Minibinder mutants against a DUF6266 family protein

The target was a DUF6266 family protein from Butyricimonas.

Target sequence: MATRKSLFDCFSGKLGNVVLYTRFGKGFVRICPTRVNNPRTELQMFYRARLRRVNTFYSAVRQTPLAEIWRAAAREVNTGANVLFNKMNIRAFNGEKGIFYDRLHFTTGSLPLAEEMRVRRLSEREVLLTWKNIAVLNKDRKWDRLLVIVMMENDLFDVILPKVPGSMRWDEEAVVCLPEGVKEVKYLYCAFVSGNWDKCSDNQFLEIPDSAESVR

Starting binder sequence: NDEEEEEKAKKLAEKLLKEFREEFGDNEPKALAYISSELMKEGFPRSIMMRVLKKMFSPEDLKEVFGQ

The predicted pose of the binder on its target:
Amino acid sequence: MATRKSLFDCFSGKLGNVVLYTRFGKGFVRICPTRVNNPRTELQMFYRARLRRVNTFYSAVRQTPLAEIWRAAAREVNTGANVLFNKMNIRAFNGEKGIFYDRLHFTTGSLPLAEEMRVRRLSEREVLLTWKNIAVLNKDRKWDRLLVIVMMENDLFDVILPKVPGSMRWDEEAVVCLPEGVKEVKYLYCAFVSGNWDKCSDNQFLEIPDSAESVR
Amino acid sequence: NDEEEEEKAKKLAEKLLKEFREEFGDNEPKALAYISSELMKEGFPRSIMMRVLKKMFSPEDLKEVFGQ
């Protein structure tokens, strides 16, 4: 009974039941025909889901090395790392199910972004990133290391940092080895981090080309 | 403890340096930047990482990669 069907029921024509609330607790079945005009209830559920999901996302990021980046950024603005993270990421979550992947922040910081960042598929498991170092980038940033981040599209928001052998900002290109067993990596996020990880850039969002496009 | 953690970081750094030189040749500043980032990815404390790297790389390379 509880099912994705219930989700269908929720958006295809409810009931609504009341369902929505009915399941809330007590007062609700009172008269089931309780005001089923649910715009306010739907908004409350929307914001609650949004908050829950960003917290789950933070928990996943916290278990990776990226946690240090958020702790450092939060210290600079005298707030908690979770507060900063949630503030920056909450608008990426569209209620219970949707994600605006281009709004996700895995990193934050003041290091410069690369210009003309592009991705091209080399094989089933390898992609090539290329970028340009334009006049803003000075010589003391040439050794910043490229970080690449992949998030699995699942309810756990598993975050993976793929291997990027030997790729620095100065190189203007990098081969990224996609994780084994991951069939549907659609999005990459990339950033630059200083060698000791005391500074980082914001992430840049990239869509990985379909392999059919690359093969033509 | 710190001694054990430093020894683990040293062994990993030496392994990474050997692998880096085999794959990319001799480029000490680039090797330093690579290894430091890999140690941070492994979760080593920054202070321990710096102690290890100061023993493996010249002051000139440390300055080029980390600045003053």

All structures and binding outcomes here were computed predictions, and none was measured.

The first mutant of the binder was F24->Q/E38->S. F24, in helix 1, had rested on target P165 and G166, and E38, in helix 2, had formed a salt bridge with target R145. The mutant was expected to be a stronger binder and was kept. Q24 made no lasting contact, while S38 hydrogen-bonded to target R145. Binder K41 no longer sat close to that arginine, so reduced repulsion between positive charges may have helped.

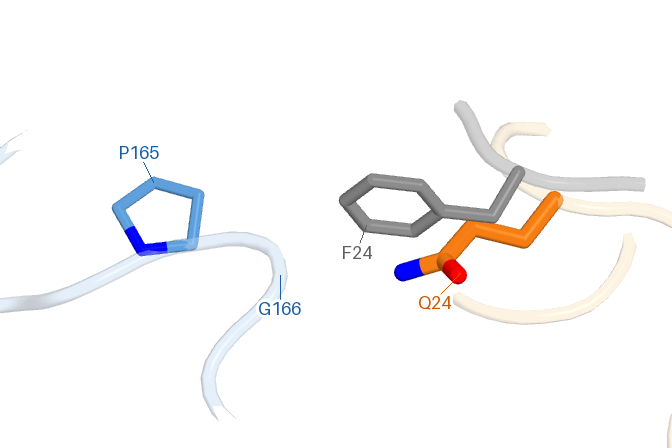
F24->Q, with the old side chain in gray, the new one in orange, and target P165 and G166 in blue. Only one of the repeated predictions is pictured each time, with dashes for its possible hydrogen bonds; the description keeps to bonds found in a majority of the models.

Next came K41->L/S47->E. K41 had lain against target P65, L161 and W197, while S47 had no stable contact. The modelled interaction got stronger, and both mutations were carried forward. L41 touched target W197, E47 stayed off the interface, and binder R46 gained a hydrogen bond to the W197 backbone. That nonpolar patch plausibly suited leucine better than lysine, though the two mutations were not separated.

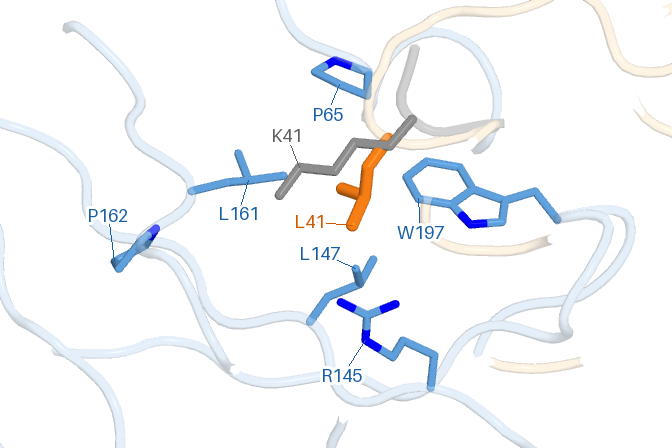
K41->L near target P65, L161 and W197.

A33->I/S38->Y replaced an alanine packed against target W143 and M168 and the serine bonded to target R145. This mutant was far less likely to bind, by the model, than the best design so far, and was dropped. It could not be placed reliably on the target. The larger side chains may have kept helix 2 from seating.

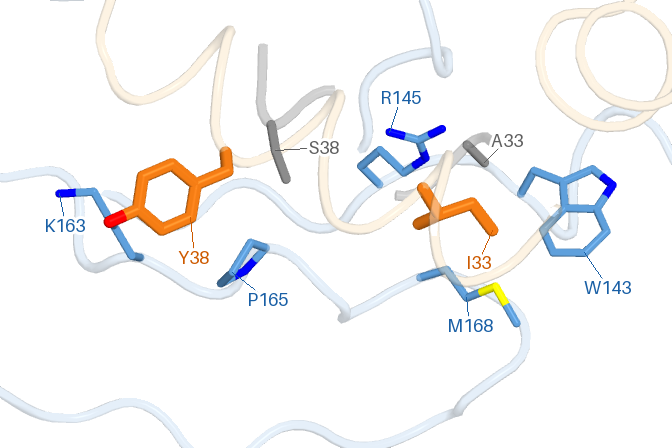
A33->I/S38->Y with target W143, R145 and M168.

In S37->W/F66->Y, the old serine had hydrogen-bonded to target R145 and, backbone to backbone, to G195. F66 had covered target G195 and N196. The pair was expected to reduce affinity sharply and was discarded. No dependable binding arrangement emerged. Tryptophan probably did not fit where the backbones came so close, although the tyrosine could also have contributed.

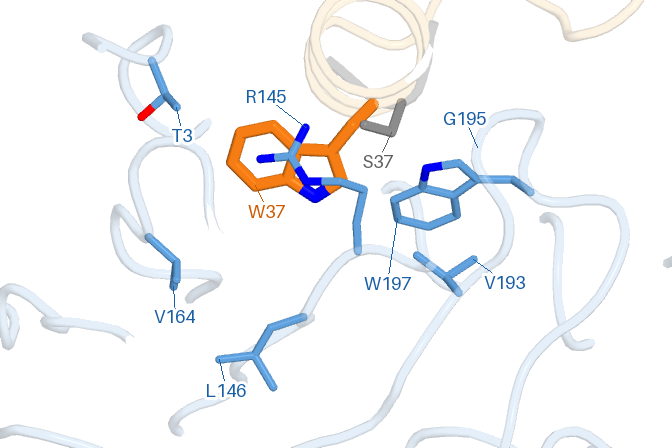
S37->W among target R145, V193, G195 and W197.

L41->N/E64->D changed the leucine on target W197 and a helix 4 glutamate that had formed a salt bridge with target K142 while packing on and hydrogen-bonding to W143. The modelled interaction got much weaker, and neither mutation was kept. N41 only grazed target P65, L161 and W197, and D64 scarcely reached target K142 and W143. Asparagine was probably too polar for its patch, and aspartate too short.

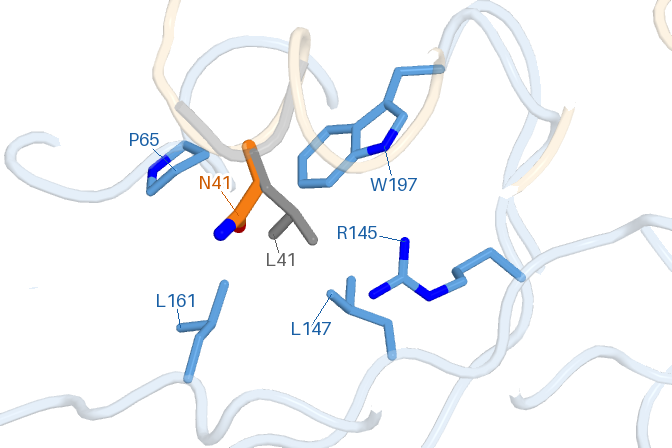
L41->N beside target P65, L161 and W197.

The next mutant was A33->M/S36->A/E64->K. A33 had touched target W143 and M168, S36 had bonded to the target G195 backbone, and E64 had held target K142 and W143. A much weaker binder was expected, so it was set aside. M33 reached target W143, S194 and G195, A36 lacked the hydrogen bond, and K64 had no steady partner. The missing polar contacts, and a positive charge introduced near target K142, were plausible causes.

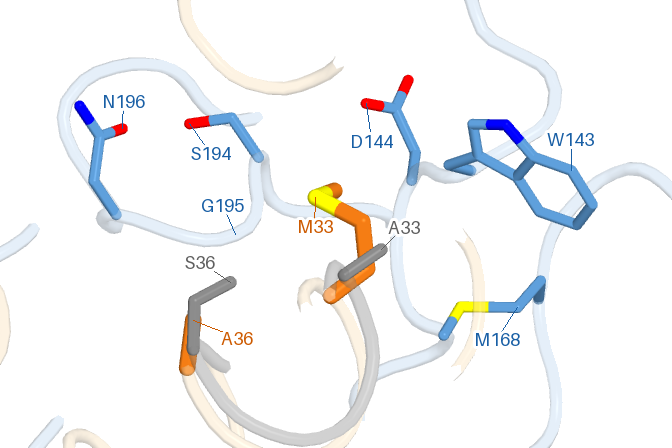
A33->M/S36->A with target W143, M168, S194 and G195.

K15->E/P29->T/R46->K involved a lysine off the interface, a proline against target W143, and a helix 3 arginine that had paired with target E68 and bonded to the N196 and W197 backbones. By the model, the mutant was less likely to bind, and it was dropped. T29 only brushed target W143, and K46 only brushed target N196 and D198. Lysine may have lacked the reach and hydrogen-bonding capacity of arginine.

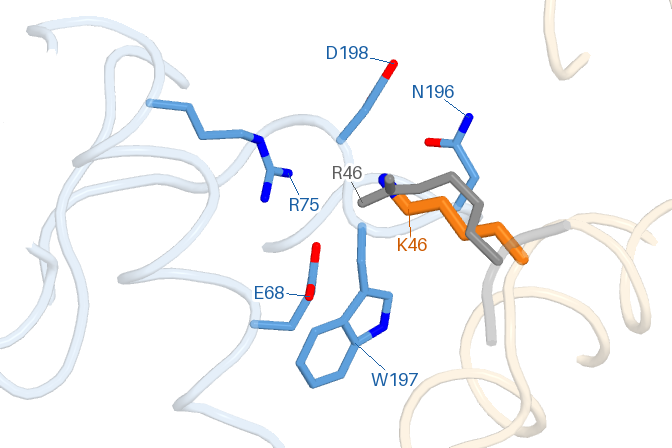
R46->K near target E68, R75, N196 and W197.

With L41->E/E64->L, the residues replaced had contacted target W197 and target K142 and W143, respectively. Predicted affinity fell steeply, leaving the best design so far unchanged. E41 still lay against target W197, but L64 hardly touched target W143 and could form no salt bridge. Charge had moved onto a nonpolar patch and away from a complementary partner, and either change could have been costly.

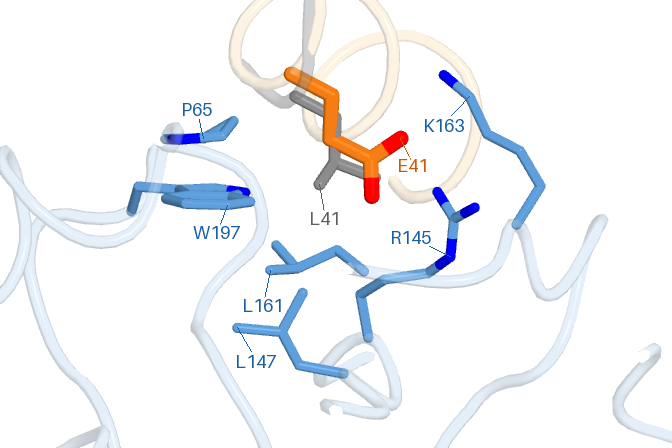
L41->E beside target P65, L161 and W197.

N27->V/S37->T/E64->W followed. Loop residue N27 had skimmed target W143, S37 had bonded to target R145 and G195, and E64 to target K142 and W143. The modelled interaction became far weaker, and the mutant was discarded. V27 remained peripheral, T37 hydrogen-bonded to target W197 instead, and W64 merely grazed target K139 and D140. Binder R46 also lost its salt bridge with target E68, suggesting a wider disturbance of the polar contacts.

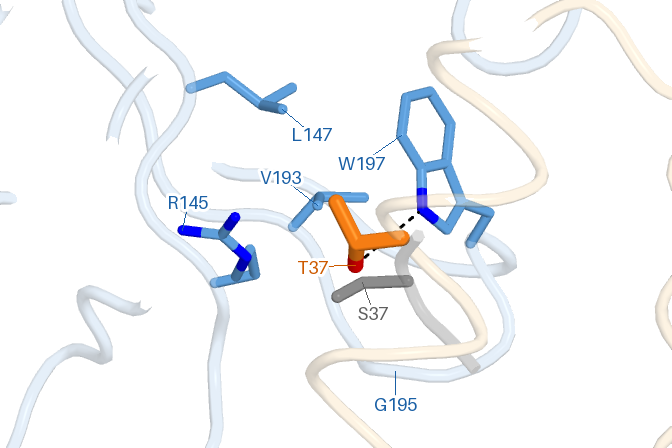
S37->T among target R145, G195 and W197.

In E5->D/L41->M/M49->Y, E5 had been off the interface, L41 on target W197 and M49 on target N196. These mutations were expected to enhance affinity and gave the new best design so far. M41 spread across target P65, V159, L161 and W197, whereas D5 made no lasting contact and Y49 barely met target N196. In helix 1, binder F20 and E23 gained contact with target V164, and Q24 with target P165. Flexible methionine may have filled the nonpolar patch better, but its share was not isolated.

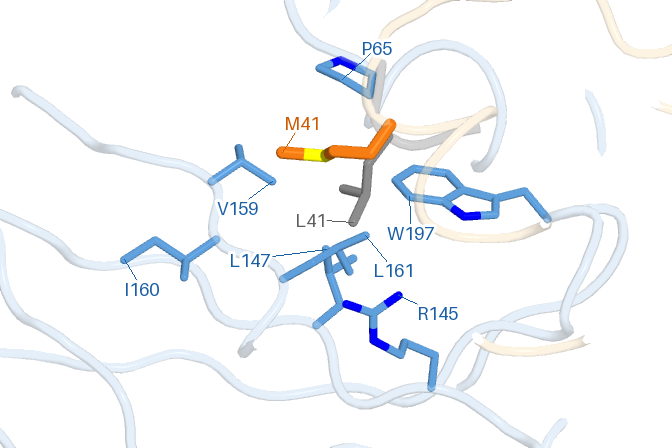
L41->M with target P65, V159, L161 and W197.

A33->K/S36->H/S38->Y altered helix 2, where A33 had packed against target W143 and M168, and the serines had bonded to target G195 and R145. Binding became much less likely, by the model, and the mutant was dropped. Its position on the target was too uncertain to assign contacts. Crowding on this closely fitted face was again a reasonable inference.

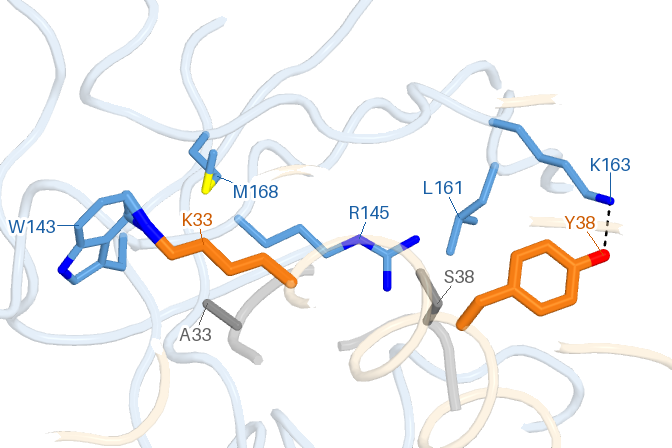
S38->Y/A33->K near target W143, R145 and M168.

Before F20->H/N27->F, F20 had rested on target V164 and N27 had lightly touched target W143. The mutant was expected to be a far weaker binder and was not kept. F27 did pack against target W143, but H20 had no stable contact, binder E23 left target V164, and binder Y34 left target K163. Losing this packing may have outweighed the new aromatic contact.

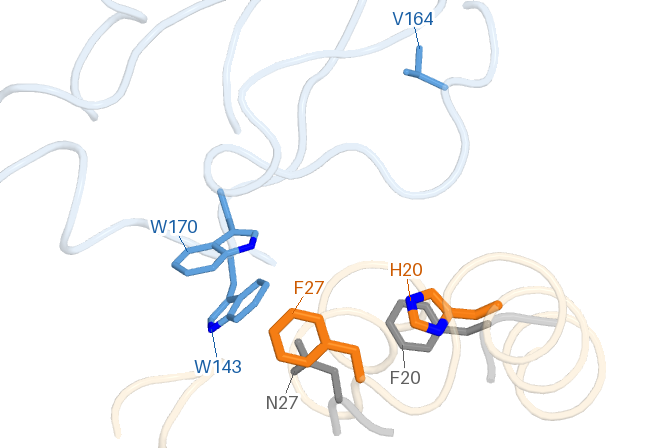
N27->F/F20->H with target W143, V164 and W170.

F20->I/K30->R/A33->M came next. F20 had touched target V164, while K30 and A33 had both lain on target W143 and M168, with K30 also paired to target D171. A large loss of affinity was predicted, so the best design so far stood. R30 kept the lysine's contacts and bonded to the target G166 backbone, and M33 added target S194 and G195. However, I20 only grazed target G166, and helix 1 lost packing on target V164 and P165, which perhaps mattered more.

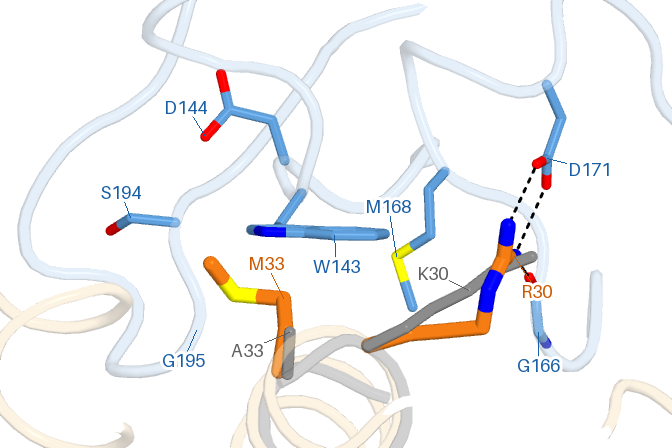
K30->R/A33->M among target W143, G166, M168 and D171.

In K30->R/M40->R/R46->K, K30 had contacted target W143, M168 and D171, M40 had packed on target E68 and W197, and R46 had bonded to target E68 and N196. The modelled interaction weakened greatly, and the mutant was set aside. R30 again added the bond to target G166, R40 took over the salt bridge with target E68, and K46 simply lay against target N196. The new bonds apparently did not make up for losing those of R46, or for packing lost by binder F20 and Y34.

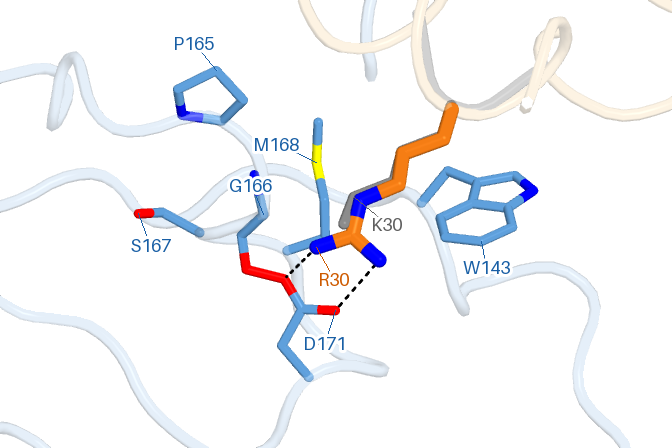
K30->R beside target W143, G166, M168 and D171.

Q24->T/L62->F/G67->D changed a glutamine lying on target V164 and P165 and two residues without steady target contacts. The mutant was more likely to bind, by the model, and was kept. T24 retained the same partners, and F62 and D67 stayed off the interface, so their own contacts did not explain the gain. Binder Q68 newly packed on target R141 and bonded to the K142 backbone, suggesting a better-seated C-terminus.

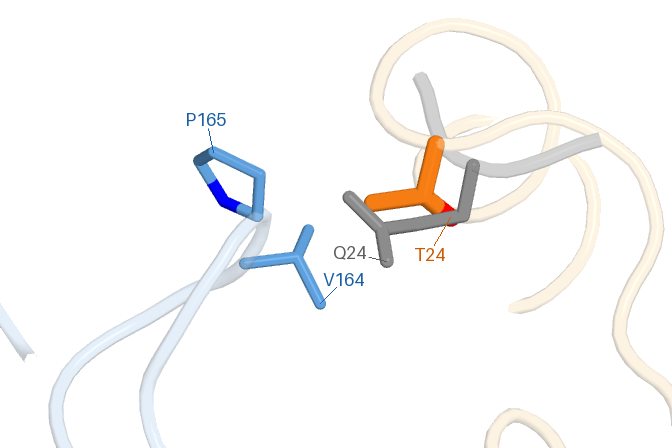
Q24->T with target V164 and P165.

That mutant was the overall best and was expected to be a far stronger binder than the start. It carried E5->D/F24->T/E38->S/K41->M/S47->E/M49->Y/L62->F/G67->D.

Final binder sequence: NDEEDEEKAKKLAEKLLKEFREETGDNEPKALAYISSSLMMEGFPREIYMRVLKKMFSPEDFKEVFDQ

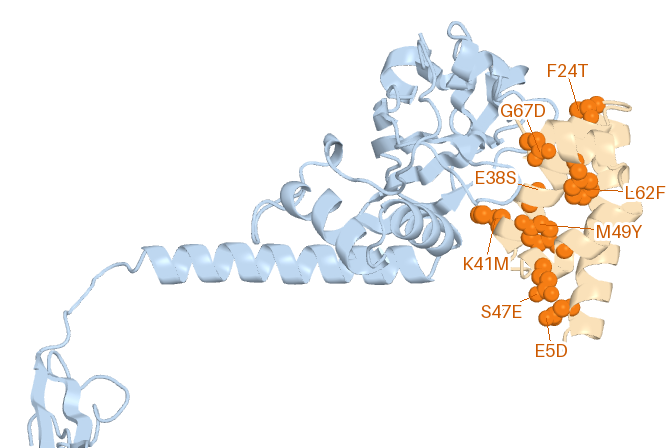
The final complex, with the target in pale blue, the binder in pale orange and side chains differing from the start as orange spheres.

The predictions favored a binder whose helix 2 lay close to the target through small side chains: A33 by target M168, and S36, S37 and S38 hydrogen-bonding to target G195 or R145. They also favored nonpolar packing, with M41 on the patch around target L161 and W197, and F20 and Y34 on target V164. Around these sat salt bridges from binder K30, R46 and E64 to target D171, E68 and K142, respectively. The predictions disfavored mutants with bulky residues at binder positions 33 and 36 to 38, polar or charged residues at 41, swaps of lysine and arginine at 30 or 46, or replacements of F20 or E64, even when new contacts appeared. Because mutations always came in groups, each single-position preference remained an inference.